The target is the putative catalytic core domain of a MazG NTP pyrophosphohydrolase from Chloroflexota: MEFQKMVHRAMDLRKKYDLKETELYGSSSTASQLAEGFASDVSNLIKFMQAEHGQRDIANSTDRIESQLAHCLWSVITISQMRGIDLERAFMESMDRLETHMMEADE

The starting design is a 94-residue minibinder: MNKEELIKAGEESLQRLKFKALMQGENLEELKDNAEDFEDNVGGVVNLALEFDIEGSLEKGEVTEEEAEEARQEVEKLIQKYIDLAKEEVEAAA

A model of the two together, with the target as the first chain:
Amino acid sequence: MEFQKMVHRAMDLRKKYDLKETELYGSSSTASQLAEGFASDVSNLIKFMQAEHGQRDIANSTDRIESQLAHCLWSVITISQMRGIDLERAFMESMDRLETHMMEADE
Amino acid sequence: MNKEELIKAGEESLQRLKFKALMQGENLEELKDNAEDFEDNVGGVVNLALEFDIEGSLEKGEVTEEEAEEARQEVEKLIQKYIDLAKEEVEAAA
């Protein structure tokens, strides 16, 4: 229930971005273009983590990590919705599969 | 993809990533302080996506190695142009 509220909020914002992108560029982002945006989110997250450990000088790196994780989640949600993926189910099935693989590796 | 399609895909990637960065709160002061890191991040993702497109296009015979290298060079020119324009905006706001 709470996850679906996050999905609805994410998609409401994606719709606004789609309208603006269409106005500026003639079309909205494809799922592949959103995946490129997700790669950028992850790259930024890595840079902010480096700053927390003193490897870079980035202002407000701790606050930016929080925001950047939220942006990563938004990217994952929007890509999944565009592809018609039930993300909650896919996540739960993937966790079960990974746990099973871990248990089999102990044999 | 042929050479021209590869270049266009790279240009679209660059354009969309620039828009995304601006909308996520990249303000003028943050651009002044982190412009090179910000632009390197976008350029890195564009080049990554381009290499995947090139790999597939070479495998299908849709582009030669020479044409792929020409596409890389053109997309790099676009990335550099974006960096130069962002630096001009920072200087103009100073």

The site is largely helical. The binder's first helix meets a patch around the target's Tyr17, Glu21 and Tyr25, while its second runs from the target's Glu36 past Ser40 and Asn44 to the basic Lys47, Arg56 and Arg64. All structures and outcomes here come from computation, and none from experiment. Each step modifies the running best, and its replacements are carried forward only if they improve on it.

## Step 1: Positions 17 and 30

The replacements are leucine 17 to tyrosine and glutamate 30 to glutamine. Leu17 grazes the target's Glu36, Gly37 and Ser40, and Glu30 forms a salt bridge with target Arg64. The pair is predicted to impair binding. No reliable pose emerges, so crowding by the ring and loss of the charge remain only possible causes.

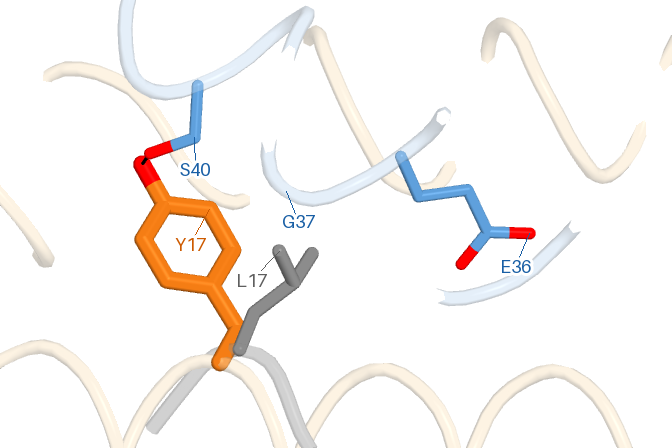
Leucine 17 (gray) to tyrosine (orange), with target Glu36, Gly37 and Ser40 in blue. The close-ups each come from a single predicted structure, whose polar contacts are dashed; the discussion ignores those that don't recur across predictions.

## Step 2: Positions 23 and 41

This step changes methionine 23 to isoleucine and asparagine 41 to alanine. Met23 rests on target Tyr17, while Asn41 hydrogen-bonds to the target's Ser40, Ser43 and Asn44. The variant underperforms in silico. Ile23 keeps the tyrosine contact, but Ala41 cannot form the hydrogen bonds, a plausible cost that is not tested separately.

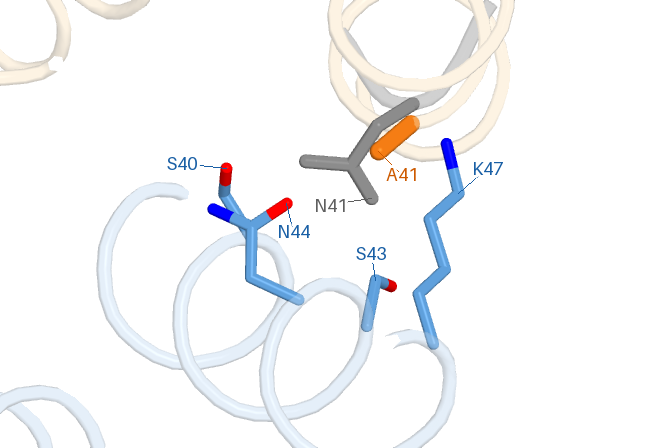
Asparagine 41 to alanine, with target Ser40, Ser43, Asn44 and Lys47.

## Step 3: Position 84

Aspartate 84 to asparagine alters a third-helix residue with no lasting target contact. The replacement is predicted to be harmless but brings no gain. Asn84 also stays clear of the target, suggesting that this charge matters little to the interface.

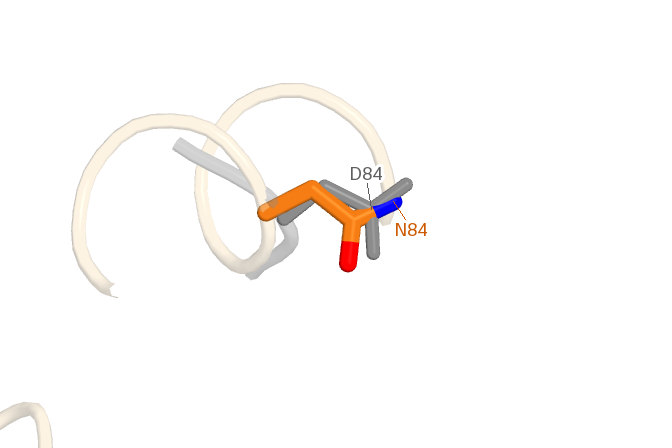
Aspartate 84 to asparagine, with no target residue near enough to draw.

## Step 4: Positions 12 and 17

Glutamate 12 to lysine is combined with leucine 17 to glutamate. Glu12 brushes target Gln33, and Leu17 lies lightly against the target's Glu36, Gly37 and Ser40. The combination is predicted to be very harmful, and the binder cannot be placed with confidence. Repulsion between Glu17 and target Glu36 may contribute.

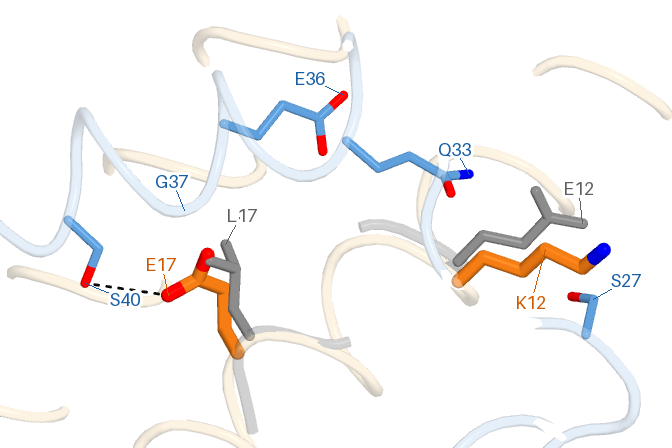
Leucine 17 to glutamate and glutamate 12 to lysine, with target Gln33, Glu36, Gly37 and Ser40.

## Step 5: Position 34

Asparagine 34 to glycine removes a second-helix side chain that only skims the target's Ile58 and Arg64. In silico, the variant performs about as well as the running best and is not retained. Gly34 makes no stable contact, and binder Arg16 gains a hydrogen bond to target Gln33. The asparagine appears dispensable.

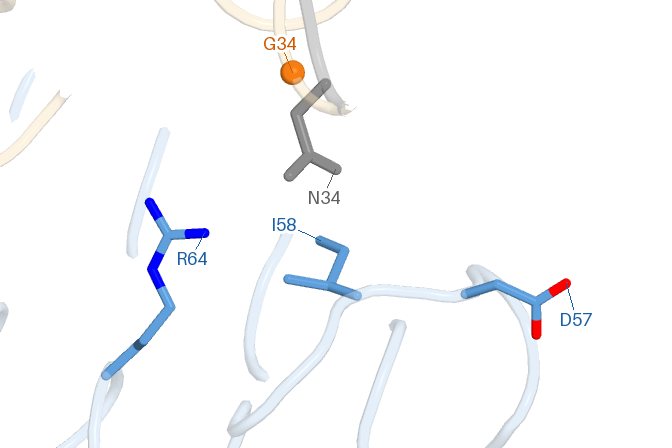
Asparagine 34 to glycine, with target Asp57, Ile58 and Arg64.

## Step 6: Position 26

Glutamate 26 to serine alters a binder loop residue with no lasting target contact. The variant outperforms the starting design in silico by a wide margin and becomes the running best.

Ser26 does not engage the target either, but contacts shift elsewhere. Binder Asp37 now lies against target Asn44 and pairs with target Arg64, and binder Asp40 gains a salt bridge to target Lys47. Meanwhile, binder Arg16 stops packing against target Gln33, and binder Gln24 leaves target His71. The altered loop may let the second helix settle closer to the basic patch.

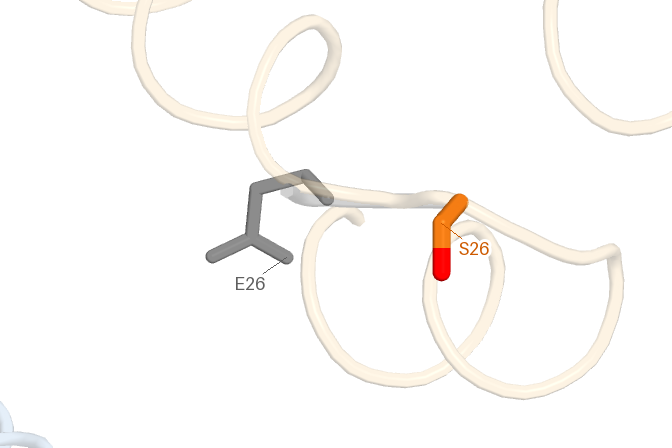
Glutamate 26 to serine, with the old binder superimposed on the new pose and no target residue near enough to draw.

## Step 7: Positions 40 and 45

The Ser26 design receives aspartate 40 to asparagine and valine 45 to alanine. Asp40 pairs with the target's Lys47 and Arg56, and Val45 sits against the target's Glu36, Ala39 and Ser40. The changes are predicted to impair binding severely. Asn40 holds no steady contact, Ala45 reaches only target Ser40, and binder Asp37 loses its recent gains. Lost charge and lost bulk probably both matter.

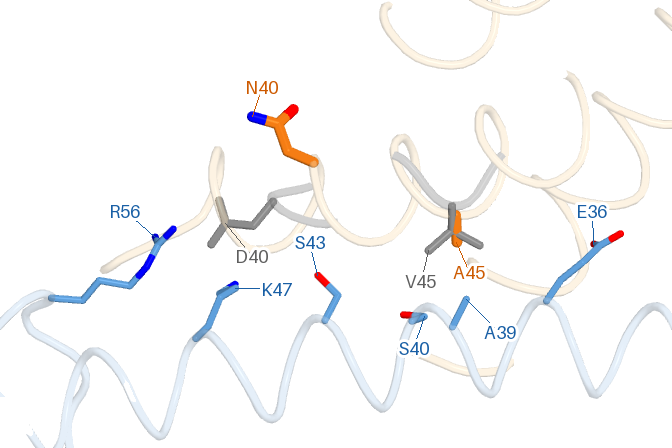
Valine 45 to alanine and aspartate 40 to asparagine, with target Glu36, Ala39, Ser40, Lys47 and Arg56.

## Step 8: Positions 36 and 37

Next come glutamate 36 to alanine and aspartate 37 to tyrosine. Binder Glu36 just reaches target Lys47, whereas Asp37 meets target Asn44 and forms salt bridges with the target's Lys47 and Arg64. The variant underperforms badly in silico. Ala36 has no stable contact, and Tyr37 leans on target Phe48, apparently a poor exchange for the salt bridges.

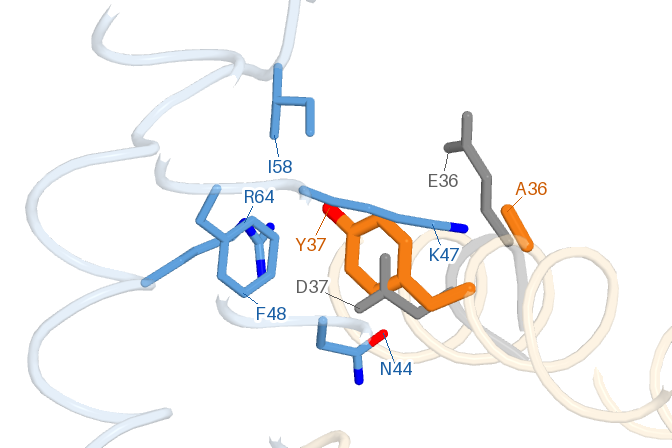
Aspartate 37 to tyrosine and glutamate 36 to alanine, with target Asn44, Lys47, Phe48 and Arg64.

## Step 9: Positions 12 and 20

Glutamate 12 to glutamine accompanies lysine 20 to serine. Glu12 grazes target Gln33, while binder Lys20 lies over target Gly37 and pairs with target Asp41. Together the replacements are predicted to be harmful. Gln12 keeps its light contact, but Ser20 loses hold of the target, and binder Arg16 slips off target Tyr25. Serine probably lacks the reach and charge this position needs.

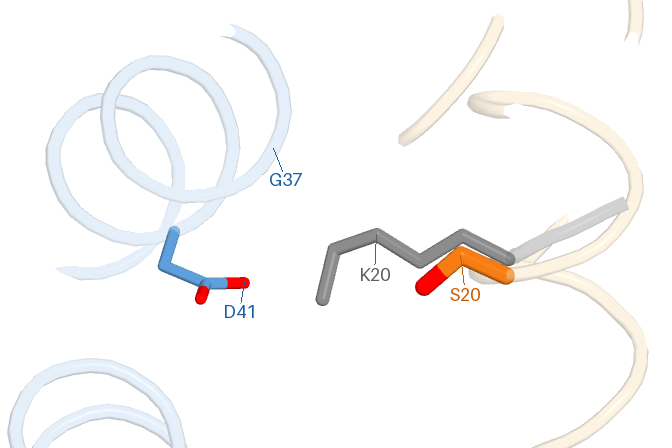
Lysine 20 to serine, with target Gly37 and Asp41.

## Step 10: Position 41

The sole replacement is asparagine 41 to threonine. In the running best, Asn41 touches target Ser43 and hydrogen-bonds to target Asn44. The change is predicted to impair binding greatly. Thr41 meets target Ser40 and hydrogen-bonds to the target's Asn44 and Lys47, yet binder Asp37 loses the target's Asn44 and Arg64. The branched side chain may disturb the surrounding polar network at a cost that its own bonds cannot repay.

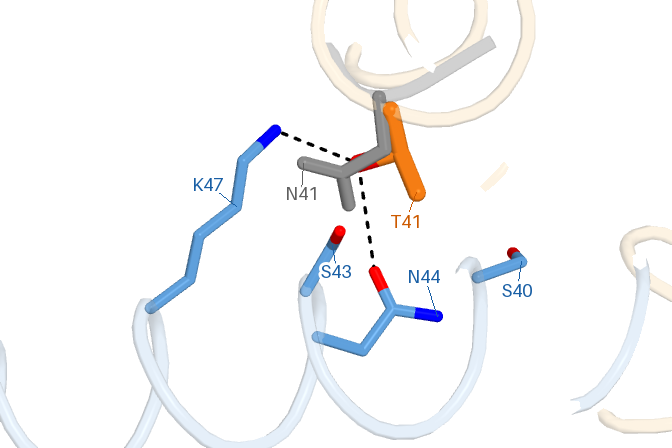
Asparagine 41 to threonine, with target Ser40, Ser43, Asn44 and Lys47.

## Step 11: Positions 34 and 45

This step pairs asparagine 34 to histidine with valine 45 to isoleucine. Asn34 has no steady partner, and Val45 rests on the target's Glu36, Ala39 and Ser40. The pair is predicted to be harmless, without improving on the running best. His34 brushes target Arg64, and Ile45 preserves the valine's contacts, suggesting room for a slightly larger nonpolar group.

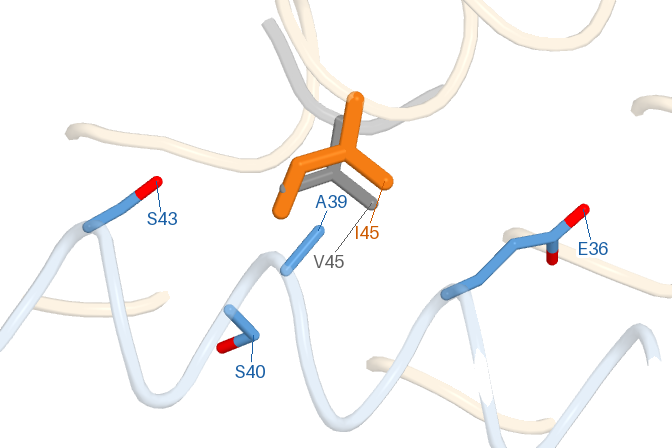
Valine 45 to isoleucine, with target Glu36, Ala39, Ser40 and Ser43.

## Step 12: Positions 13 and 37

The replacements are serine 13 to asparagine and aspartate 37 to phenylalanine. Ser13 hydrogen-bonds to target Glu36, and Asp37 engages the target's Asn44, Lys47 and Arg64. In silico, the variant underperforms by far, and no dependable pose is found. Phenylalanine cannot form salt bridges, which fits step 8, although Asn13 may share responsibility.

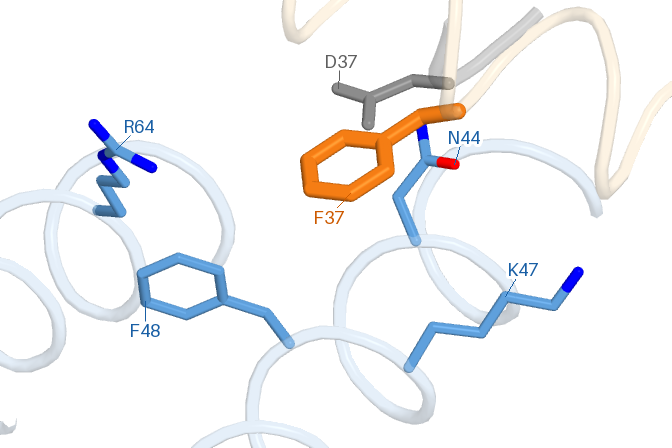
Aspartate 37 to phenylalanine, with target Asn44, Lys47, Phe48 and Arg64.

## Step 13: Positions 19 and 36

Phenylalanine 19 to tyrosine comes with glutamate 36 to phenylalanine. Phe19 nestles among the target's Tyr17, Lys20, Glu21, Leu24 and Tyr25, and binder Glu36 skims target Lys47. The step is predicted to be harmful. Tyr19 keeps the same neighbours, Phe36 finds no partner, and binder Met23 loses target Tyr17. The added hydroxyl or the missing acid could be responsible; the contacts do not settle which.

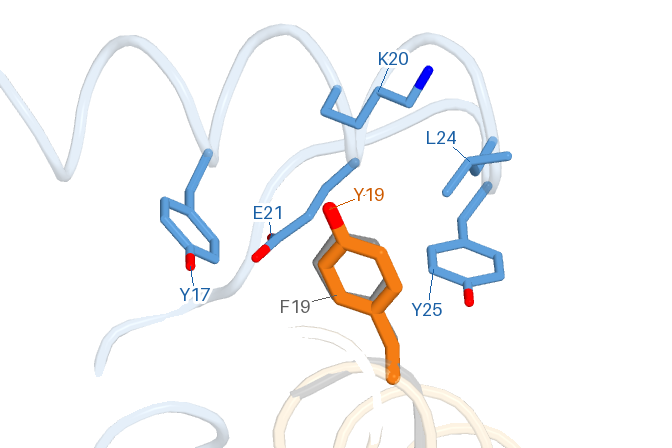
Phenylalanine 19 to tyrosine, with target Tyr17, Lys20, Glu21, Leu24 and Tyr25.

## Step 14: Positions 36 and 49

Here the changes are glutamate 36 to lysine and alanine 49 to isoleucine. Binder Glu36 grazes target Lys47, while Ala49 sits against the target's own Glu36. They are predicted to impair binding sharply. Lys36 makes no stable contact. Ile49 still meets target Glu36, but binder Val45 no longer does, and binder Asp37 loses target Asn44. Extra bulk may prop the helix away, and a lysine near the basic patch may add repulsion.

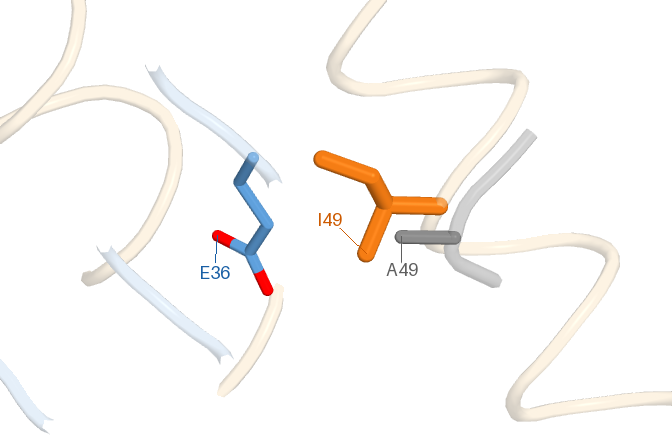
Alanine 49 to isoleucine, with target Glu36.

## Step 15: Positions 20 and 34

Lysine 20 to isoleucine is tried with asparagine 34 to glutamine. Binder Lys20 contacts the target's Gly37 and Asp41, while Asn34 has no regular partner. The variant underperforms heavily in silico, and its placement is uncertain. As in step 9, losing the salt bridge to target Asp41 is a likely factor.

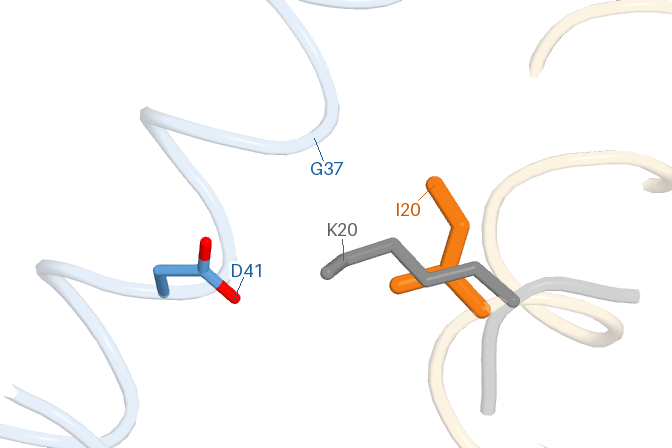
Lysine 20 to isoleucine, with target Gly37 and Asp41.

## Step 16: Position 13

Serine 13 to tyrosine enlarges a residue that hydrogen-bonds to target Glu36. The replacement is predicted to impair binding. Tyr13 lies against the target's Gln33 and Glu36 without that bond, so a well-placed small hydroxyl seems worth more here than added surface.

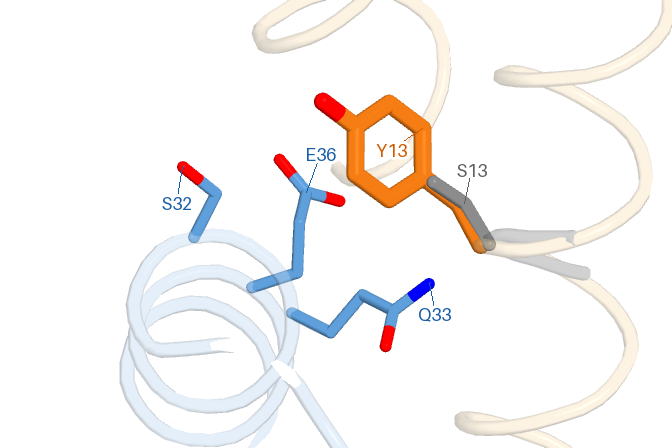
Serine 13 to tyrosine, with target Ser32, Gln33 and Glu36.

## Step 17: Positions 16 and 45

This step combines arginine 16 to tryptophan and valine 45 to asparagine. Arg16 pairs with target Glu21, rests on target Tyr25 and hydrogen-bonds to the backbone and side chain of target Ser27. Val45 covers the target's Glu36, Ala39 and Ser40. The combination is predicted to be very harmful.

Trp16 spreads over the target's Tyr25, Gln33, Glu36 and Gly37 without the polar bonds, and Asn45 trades packing for a hydrogen bond to target Ser43. The binder's Gln15 and Phe19 also lose contacts, suggesting that the first helix shifts on the tyrosine patch.

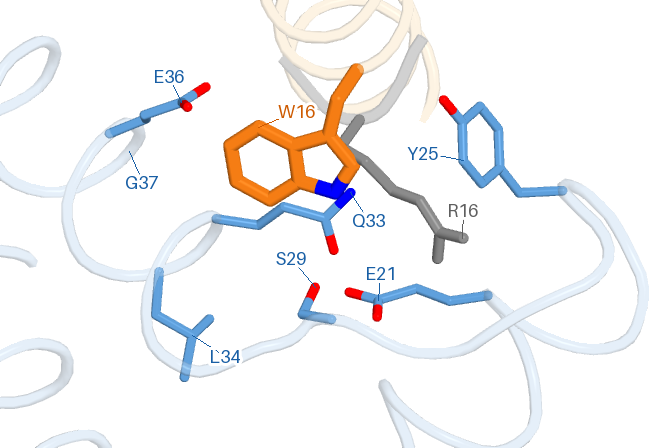
Arginine 16 to tryptophan, with target Glu21, Tyr25, Gln33, Glu36 and Gly37.

## Step 18: Positions 16 and 19

Arginine 16 to asparagine accompanies phenylalanine 19 to aspartate. Arg16 engages the target's Glu21, Tyr25 and Ser27, and Phe19 lies along the target helix from Tyr17 to Tyr25. The variant underperforms drastically in silico and yields no trustworthy pose. Asn16 is probably too short to stand in for arginine, while Asp19 would put an acid beside target Glu21.

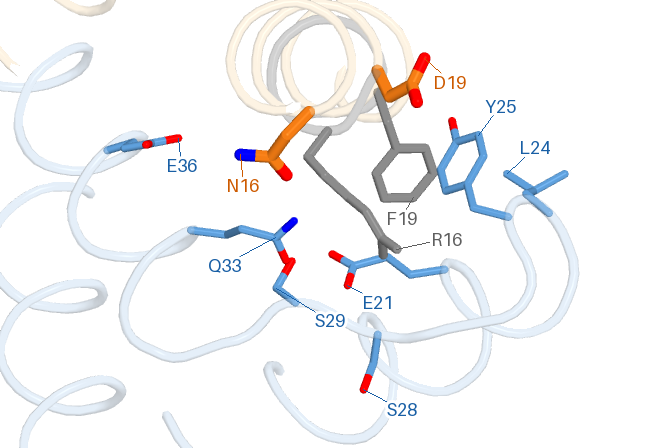
Arginine 16 to asparagine and phenylalanine 19 to aspartate, with target Glu21, Leu24 and Tyr25.

## Step 19: Positions 10 and 34

The replacements are glycine 10 to lysine and asparagine 34 to glycine. Neither original residue contacts the target consistently. The pair is predicted to improve binding, and both are kept. Lys10 forms a salt bridge with target Glu36, while Gly34 remains unengaged. Binder Leu17 also settles against target Glu36, and binder Gln24 against target His71. Since Gly34 alone makes little difference in step 5, the lysine is the likelier source of the gain, though that comparison lacks Ser26.

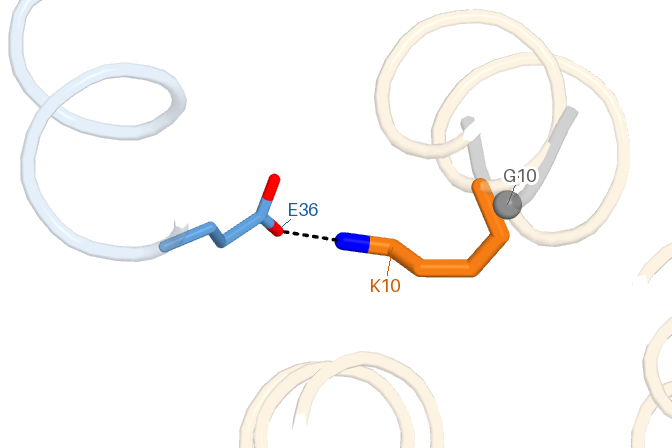
Glycine 10 to lysine, with target Glu36.

## The resulting design

The best design overall carries glycine 10 to lysine, glutamate 26 to serine and asparagine 34 to glycine. It far outperforms the start in silico, and its interface is predicted with confidence.

Its sequence is: MNKEELIKAKEESLQRLKFKALMQGSNLEELKDGAEDFEDNVGGVVNLALEFDIEGSLEKGEVTEEEAEEARQEVEKLIQKYIDLAKEEVEAAA

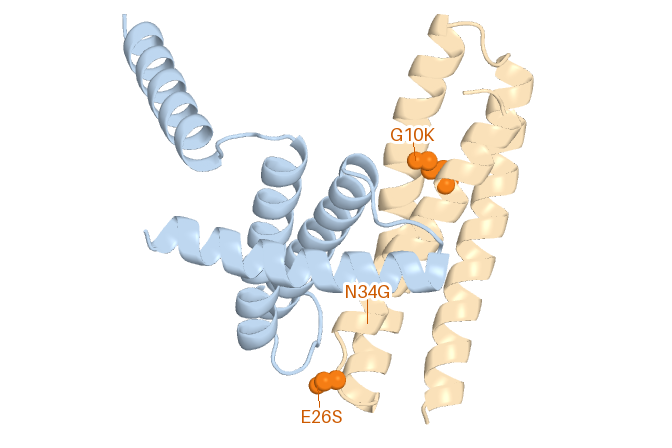
The whole final complex, with the target in pale blue, the binder in pale orange and side chains that differ from the start as orange spheres.

The predictions favor a binder whose charges complement the site, although many positions are tested only in pairs. On the first helix, Lys10, Arg16 and Lys20 supply long, positive side chains for the target's Glu36, Glu21 and Asp41, respectively. A small hydrogen-bonding residue suits binder position 13, and phenylalanine suits position 19, against the target's tyrosines.

On the second helix, the predictions favor the acids Asp37 and Asp40 opposite the target's Lys47, Arg56 and Arg64. They also favor asparagine at binder position 41, valine or isoleucine at 45 and alanine at 49, along with serine at loop position 26, which appears to act indirectly. They weigh against exchanging salt bridges for aromatic or aliphatic packing, placing like charges together, shortening or branching residue 41, and adding bulk at positions 13 and 49.